The most distinctive residue at this site is an aspartate, the only charged target residue that the starting binder touches. Around it the surface is mostly small and neutral: glycines, serines, alanines and two cysteines, with a glutamine and an asparagine off to one side. The target is a fibronectin type-III domain-containing protein from Xylariales, and the binder is a 94-residue helical minibinder. Everything said here about binding is a structure prediction model's estimate, presumably a reasonable one, and none of it was measured.

Target sequence: MKAAASTGSLYVWQATDFSFGCGSAACGIGFNVTAPAGYIAPSSSTSTSNPTTSPAPAFDVQCGVQYGVSAPWTDCTPNGAPEGGYETSSDSKVQVRWDAGNGTAPPYRVRVSHTWYDGAAGARWNATGEGSSAGAADFEVRGTRLVGEVT
Starting binder sequence: SDFAKAADLIFDILQDAKQNGLMNRSLQKVLIQILAALTQIQAGLSSSSAFVEEAKELIERLEKVADQYPEGSEIREKLEALIELLKKIRAEQQ

That aspartate is Asp17, and the binder's Lys29 formed a salt bridge with it. Lys29 is on helix 2, along with Arg25 (against the target's Asn79), Gln28 (Gln62), Ile32 (Ser19), Leu35 (Gly21 and Cys22) and Thr39 (Gly21, plus a hydrogen bond to the backbone of Cys22). Helix 1 supplied Ala7 against Gly23, Asp8 hydrogen-bonded to Ser24, and Phe11 over Ala26, Cys27, Gly28 and Gln66. Each design below altered the working design, meaning the best one so far.

The first design combined F3K and R25K, and is predicted to bind worse than the start, so the start remained the working design. Phe3, on helix 1, had no steady contact with the target. Arg25, at the beginning of helix 2, had lain against the target's Asn79. The model could not place either new lysine reliably. Lysine keeps arginine's positive charge but has a different end group, which may suit Asn79 less well. With two swaps made at once, the drop can't be pinned on either.

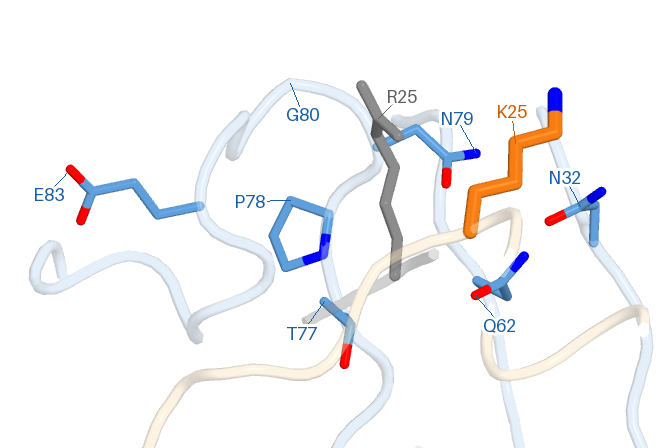
Close-up of R25K near the target's Gln62, Pro78 and Asn79, with the old side chain gray, the new one orange and the target's residues blue. In every panel, a dashed line is a polar contact in that particular model; the text goes by what most predictions agree on, which may be fewer bonds.

Next came Q28A, on helix 2, and predicted binding is essentially unchanged; the working design stayed as it was. Gln28 had packed against the target's Gln62, and the much smaller alanine still did. Nearby, the binder's Asn24 picked up contact with Pro82 and Lys29 with Asp17, while Thr39 lost its packing on Gly21. Those small gains and losses may roughly cancel.

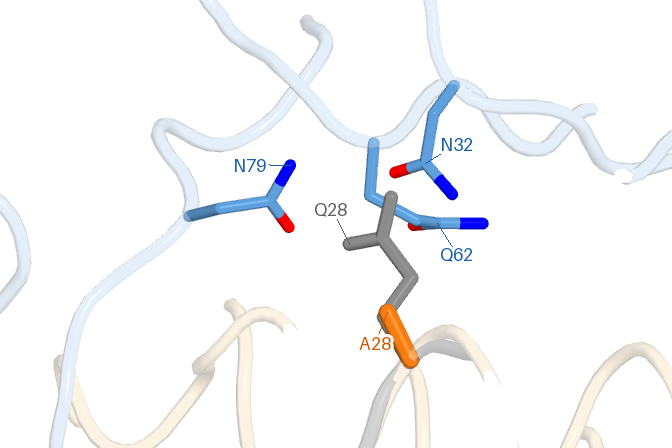
Close-up of Q28A beside the target's Asn32, Gln62 and Asn79, with the old binder laid onto the new pose.

Another design paired I32K with L35Y in the middle of helix 2, and is predicted to destabilize the complex. It was not carried forward. Ile32 had packed on the target's Ser19, and Leu35 on Gly21 and Cys22; neither replacement settled into a trustworthy position. A likely reason is that lysine puts a charge, and tyrosine a bulkier ring, where compact greasy side chains had been. The two were not tested apart, so either could be responsible.

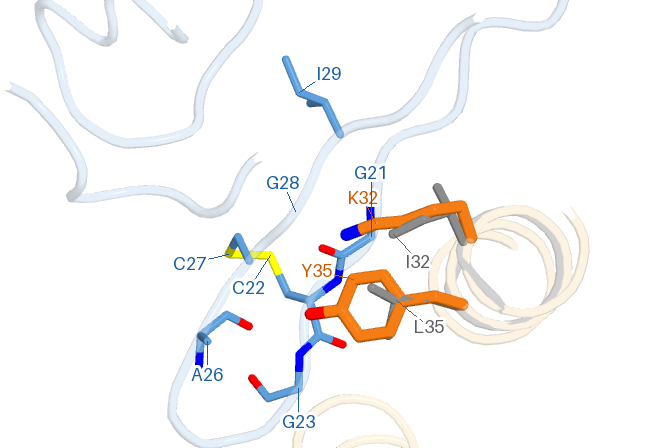
Close-up of L35Y and I32K near the target's Gly21, Cys22, Cys27 and Gly28, with the variant laid onto the earlier design's pose.

A7L changed a single helix 1 residue, and predicted affinity decreases. The start was kept. Ala7 had rested its small methyl group on the target's Gly23, whereas the model gave no dependable placement for leucine. Both are nonpolar, so the extra size is the likelier problem.

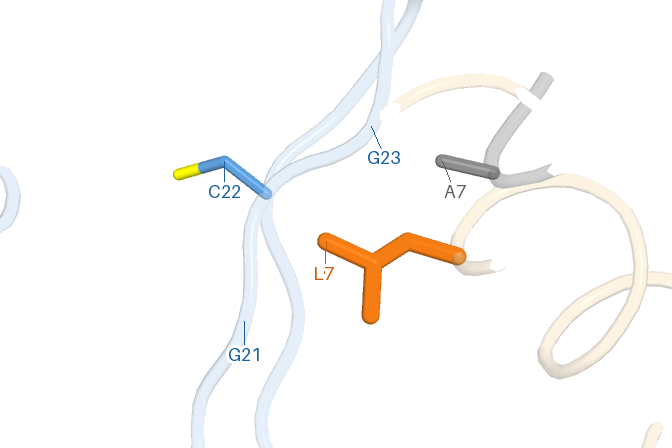
Close-up of A7L beside the target's Gly21, Cys22 and Gly23.

With F11W, also on helix 1, predicted binding is reduced, and the working design did not change. Phe11 had covered Ala26, Cys27, Gly28 and Gln66 of the target. Tryptophan is aromatic too, but larger, and its position came out uncertain. The space that holds a phenylalanine may be too tight for it.

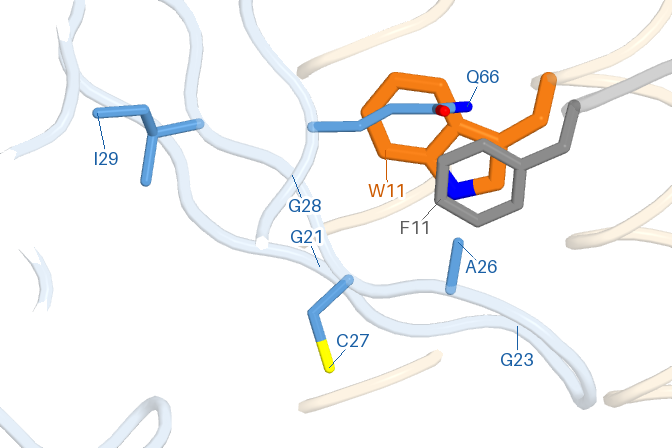
Close-up of F11W among the target's Ala26, Cys27, Gly28 and Gln66.

R25K then returned with a different partner, S26R, and this design is predicted to bind worse than the start, which stayed in place. Arg25 had its contact with the target's Asn79, while the neighboring Ser26 had no steady contact at all. Neither new side chain was placed with confidence. Lysine may again be a poor stand-in for arginine beside Asn79, but both designs carrying R25K had a second swap, so that remains a suspicion.

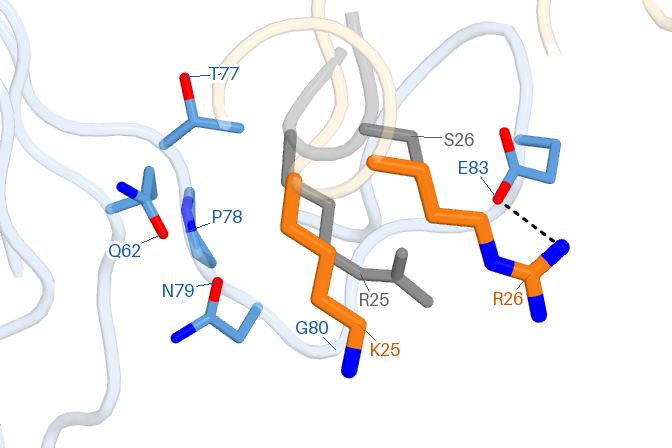
Close-up of R25K and S26R near the target's Gln62, Pro78 and Asn79.

K18R and R25N were made together, and predicted affinity holds about level, so neither was carried forward. Lys18, near the end of helix 1, had only grazed the target's Gly64 and Thr74; arginine touched the same two and Gln66, just as lightly. At position 25, asparagine replaced arginine's packing on Asn79 with a hydrogen bond to it. A short polar side chain can apparently serve opposite another polar one.

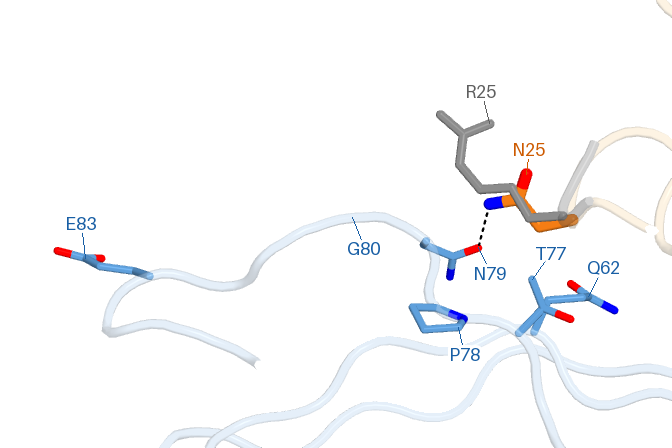
Close-up of R25N facing the target's Asn79, with Pro78 and Gly80 nearby.

In the loop between the two helices, M23Y is predicted to destabilize the complex, and the start was still the working design. Met23 had made only slight contact with the target's Thr77, and tyrosine gained no reliable position there. Its rigid ring may be harder to accommodate than methionine's flexible chain, though such a light contact explains little.

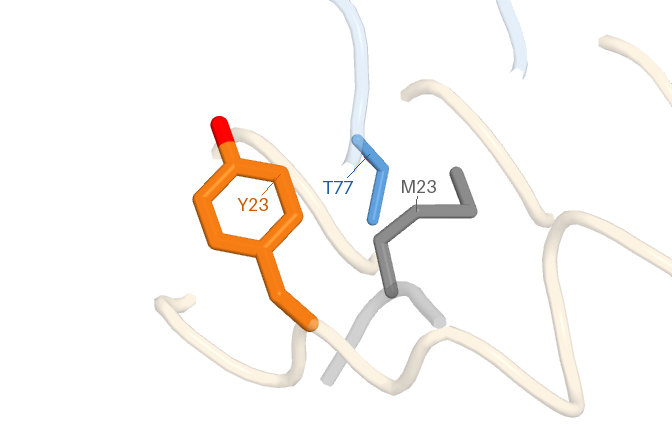
Close-up of M23Y beside the target's Thr77.

F11G went the opposite way in size from the tryptophan, and is likewise predicted to bind worse; it was dropped. Glycine has no side chain to replace the ring that had covered the target's Ala26, Cys27, Gly28 and Gln66. Losing that nonpolar surface is the probable cause, and glycine also tends to loosen a helix.

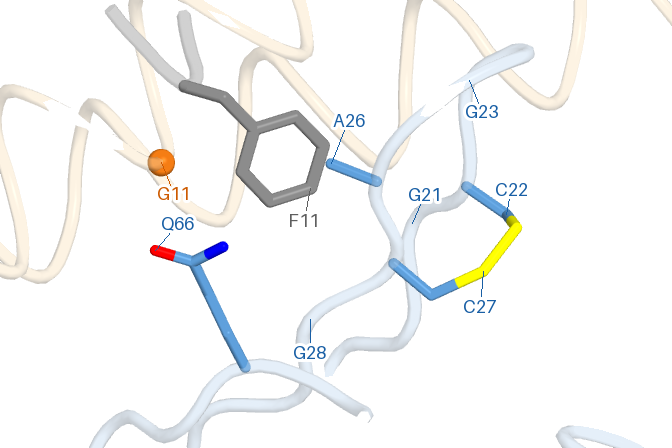
Close-up of F11G near the target's Ala26, Cys27, Gly28 and Gln66.

A4L and K18R, both on helix 1, came as a pair, and predicted binding is improved. Both swaps were carried forward. Ala4 had no steady contact, while Leu4 packed on the target's Gly23 and Ser24. Arg18 turned Lys18's light touch into a hydrogen bond with the backbone of Gly64. The added greasy contact and the new hydrogen bond could each have helped, but the pair was not separated.

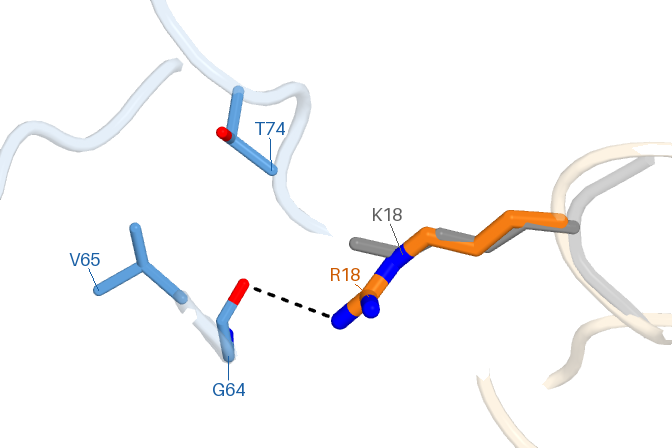
Close-up of K18R beside the target's Gly64, Val65 and Thr74.

On this new working design, M23L and Q28T together leave predicted binding about the same, and neither was kept. Leu23 lost the faint contact with the target's Thr77. Thr28 still packed on Gln62 but gave up the hydrogen bond that Gln28 had made to its backbone, and Lys29 lost its own packing on Gln62. The contacts thinned without a predicted penalty, so they don't explain the result.

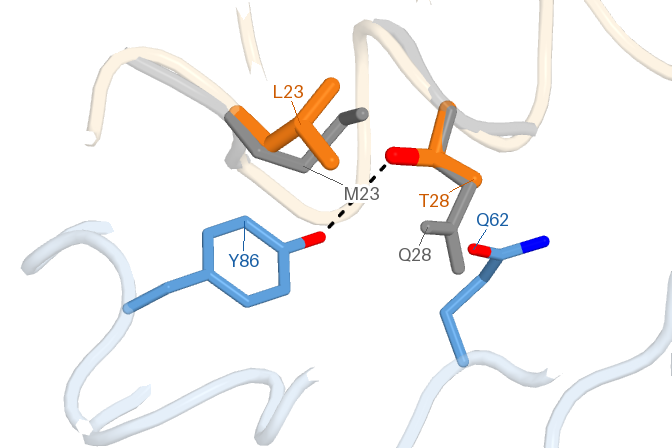
Close-up of Q28T and M23L near the target's Gln62 and Tyr86, with the old binder laid onto the new pose.

A7Q revisited the alanine on helix 1, and predicted affinity decreases, leaving the working design alone. Ala7 now only brushed the target's Cys22 and Gly23, and glutamine found no dependable position beside them. It is both longer and more polar than alanine, and either trait could be unwelcome here.

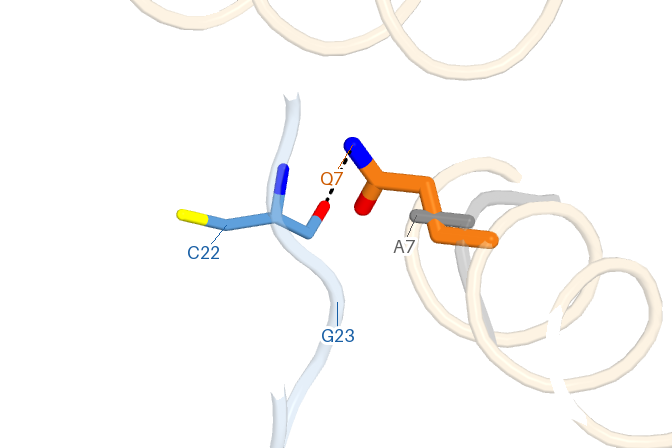
Close-up of A7Q beside the target's Cys22 and Gly23.

R18Q, on helix 1, was joined by Q33R, on helix 2, and the design is predicted to bind about as well as before; it was not adopted. Gln18 lost the hydrogen bond to the backbone of the target's Gly64. Arg33, meanwhile, formed a salt bridge with Asp17, as opposite charges would suggest. Gln28's hydrogen bond to Gln62 and Lys29's packing there also went. The new charge pairing may have offset those losses.

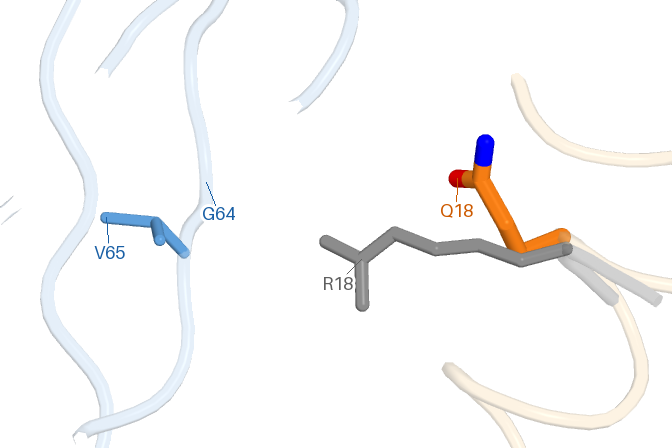
Close-up of R18Q near the target's Gly64 and Val65.

I32F, on helix 2, is predicted to stabilize the complex by a large margin, and it became part of the working design. Ile32 had packed on the target's Ser19 and Gly30. Phe32 reached Gly28, Ile29, Gly30 and Gly64 instead, and Gln28 gained a hydrogen bond to the backbone of Cys63. A flat aromatic ring probably covers this glycine-rich surface better than a branched isoleucine does. This was a single swap, so the predicted gain belongs to it.

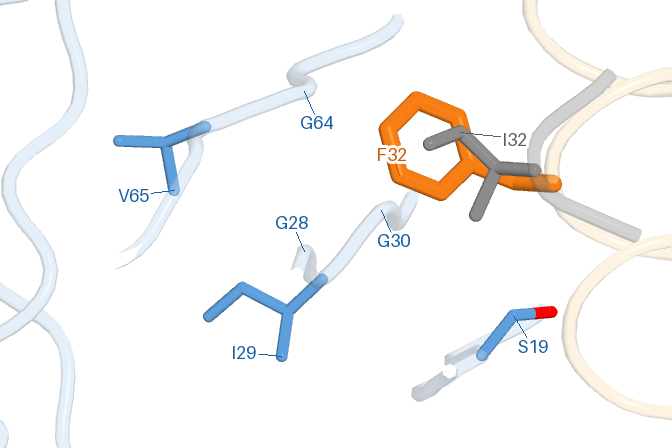
Close-up of I32F over the target's Gly28, Ile29, Gly30 and Gly64.

A7R put a long, charged side chain on helix 1, and predicted binding is reduced; Ala7 was retained. This time the new residue did engage, packing on the target's Cys22 and hydrogen-bonding to its backbone. Leu4 and Phe11 also gained packing, on Ser24 and Gly23. However, Gln28 lost its hydrogen bond to Cys63, and Thr39 lost its bond to Cys22. The bulk of arginine may have cost more than its own contacts returned.

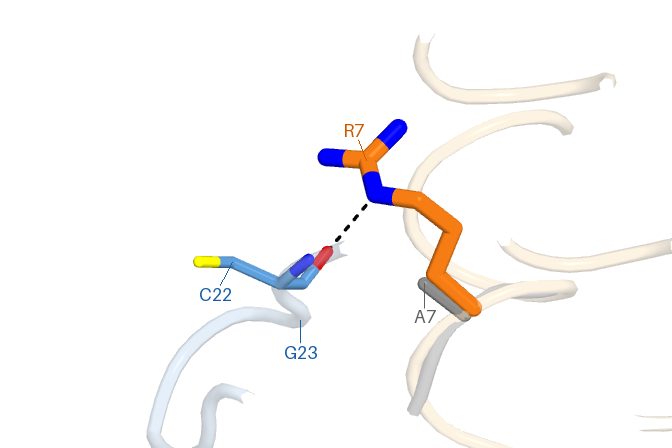
Close-up of A7R beside the target's Cys22 and Gly23.

R25S shortened the residue at the start of helix 2, and is predicted to bind better, so it was carried forward. Arg25 had both packed on the target's Asn79 and hydrogen-bonded to it, and Ser25 did the same. Gln28's hydrogen bond to the backbone of Cys63 disappeared. Those contacts do not account for the improvement.

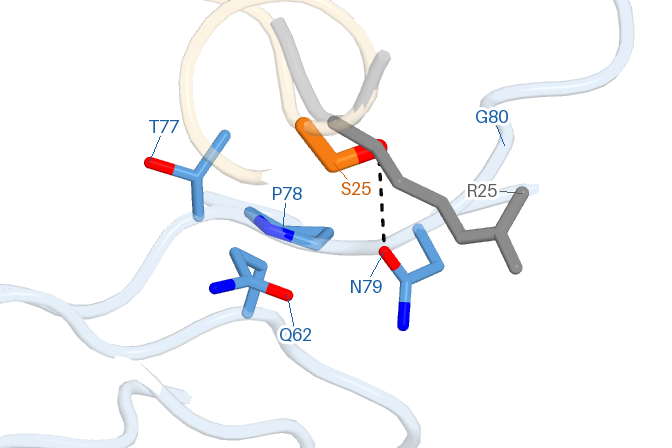
Close-up of R25S facing the target's Asn79, with Pro78 and Gly80 nearby.

That last design is the best of the set, with A4L, K18R, R25S and I32F together. It is predicted to bind far better than the start, and the model is confident about its interface.

Final binder sequence: SDFLKAADLIFDILQDARQNGLMNSSLQKVLFQILAALTQIQAGLSSSSAFVEEAKELIERLEKVADQYPEGSEIREKLEALIELLKKIRAEQQ

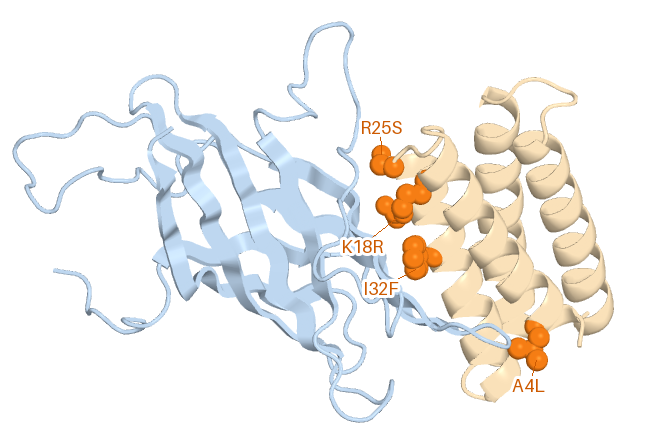
The whole final complex, with the target in pale blue, the binder in pale orange, and the side chains that differ from the start as orange spheres.

So what does this target want from a binder? The predictions favor aromatic rings at two places over the small-residue surface. Position 32 gave the largest predicted gain as phenylalanine, while lysine there appeared only in a weaker double swap. Position 11 should stay phenylalanine, since both tryptophan and glycine were predicted to be worse. Position 7 should stay alanine: leucine, glutamine and arginine all lowered predicted affinity, even when arginine made new contacts.

Facing Asn79, position 25 favors a short polar side chain. Serine was predicted to help, asparagine held level alongside K18R, and lysine is best avoided, though it was never tried alone. Leucine at position 4 and arginine at 18 are worth keeping as a pair, with their separate contributions unknown. Position 28 looks forgiving, and tyrosine at 23 is best avoided. Leu35 is a sensible residue to keep, although its only replacement came with I32K.

Lys29 with Asp17, Asp8 with Ser24 and Thr39 with the backbone of Cys22 all persist in the final model. None of the three was ever swapped, so keeping them is a cautious choice rather than a tested one.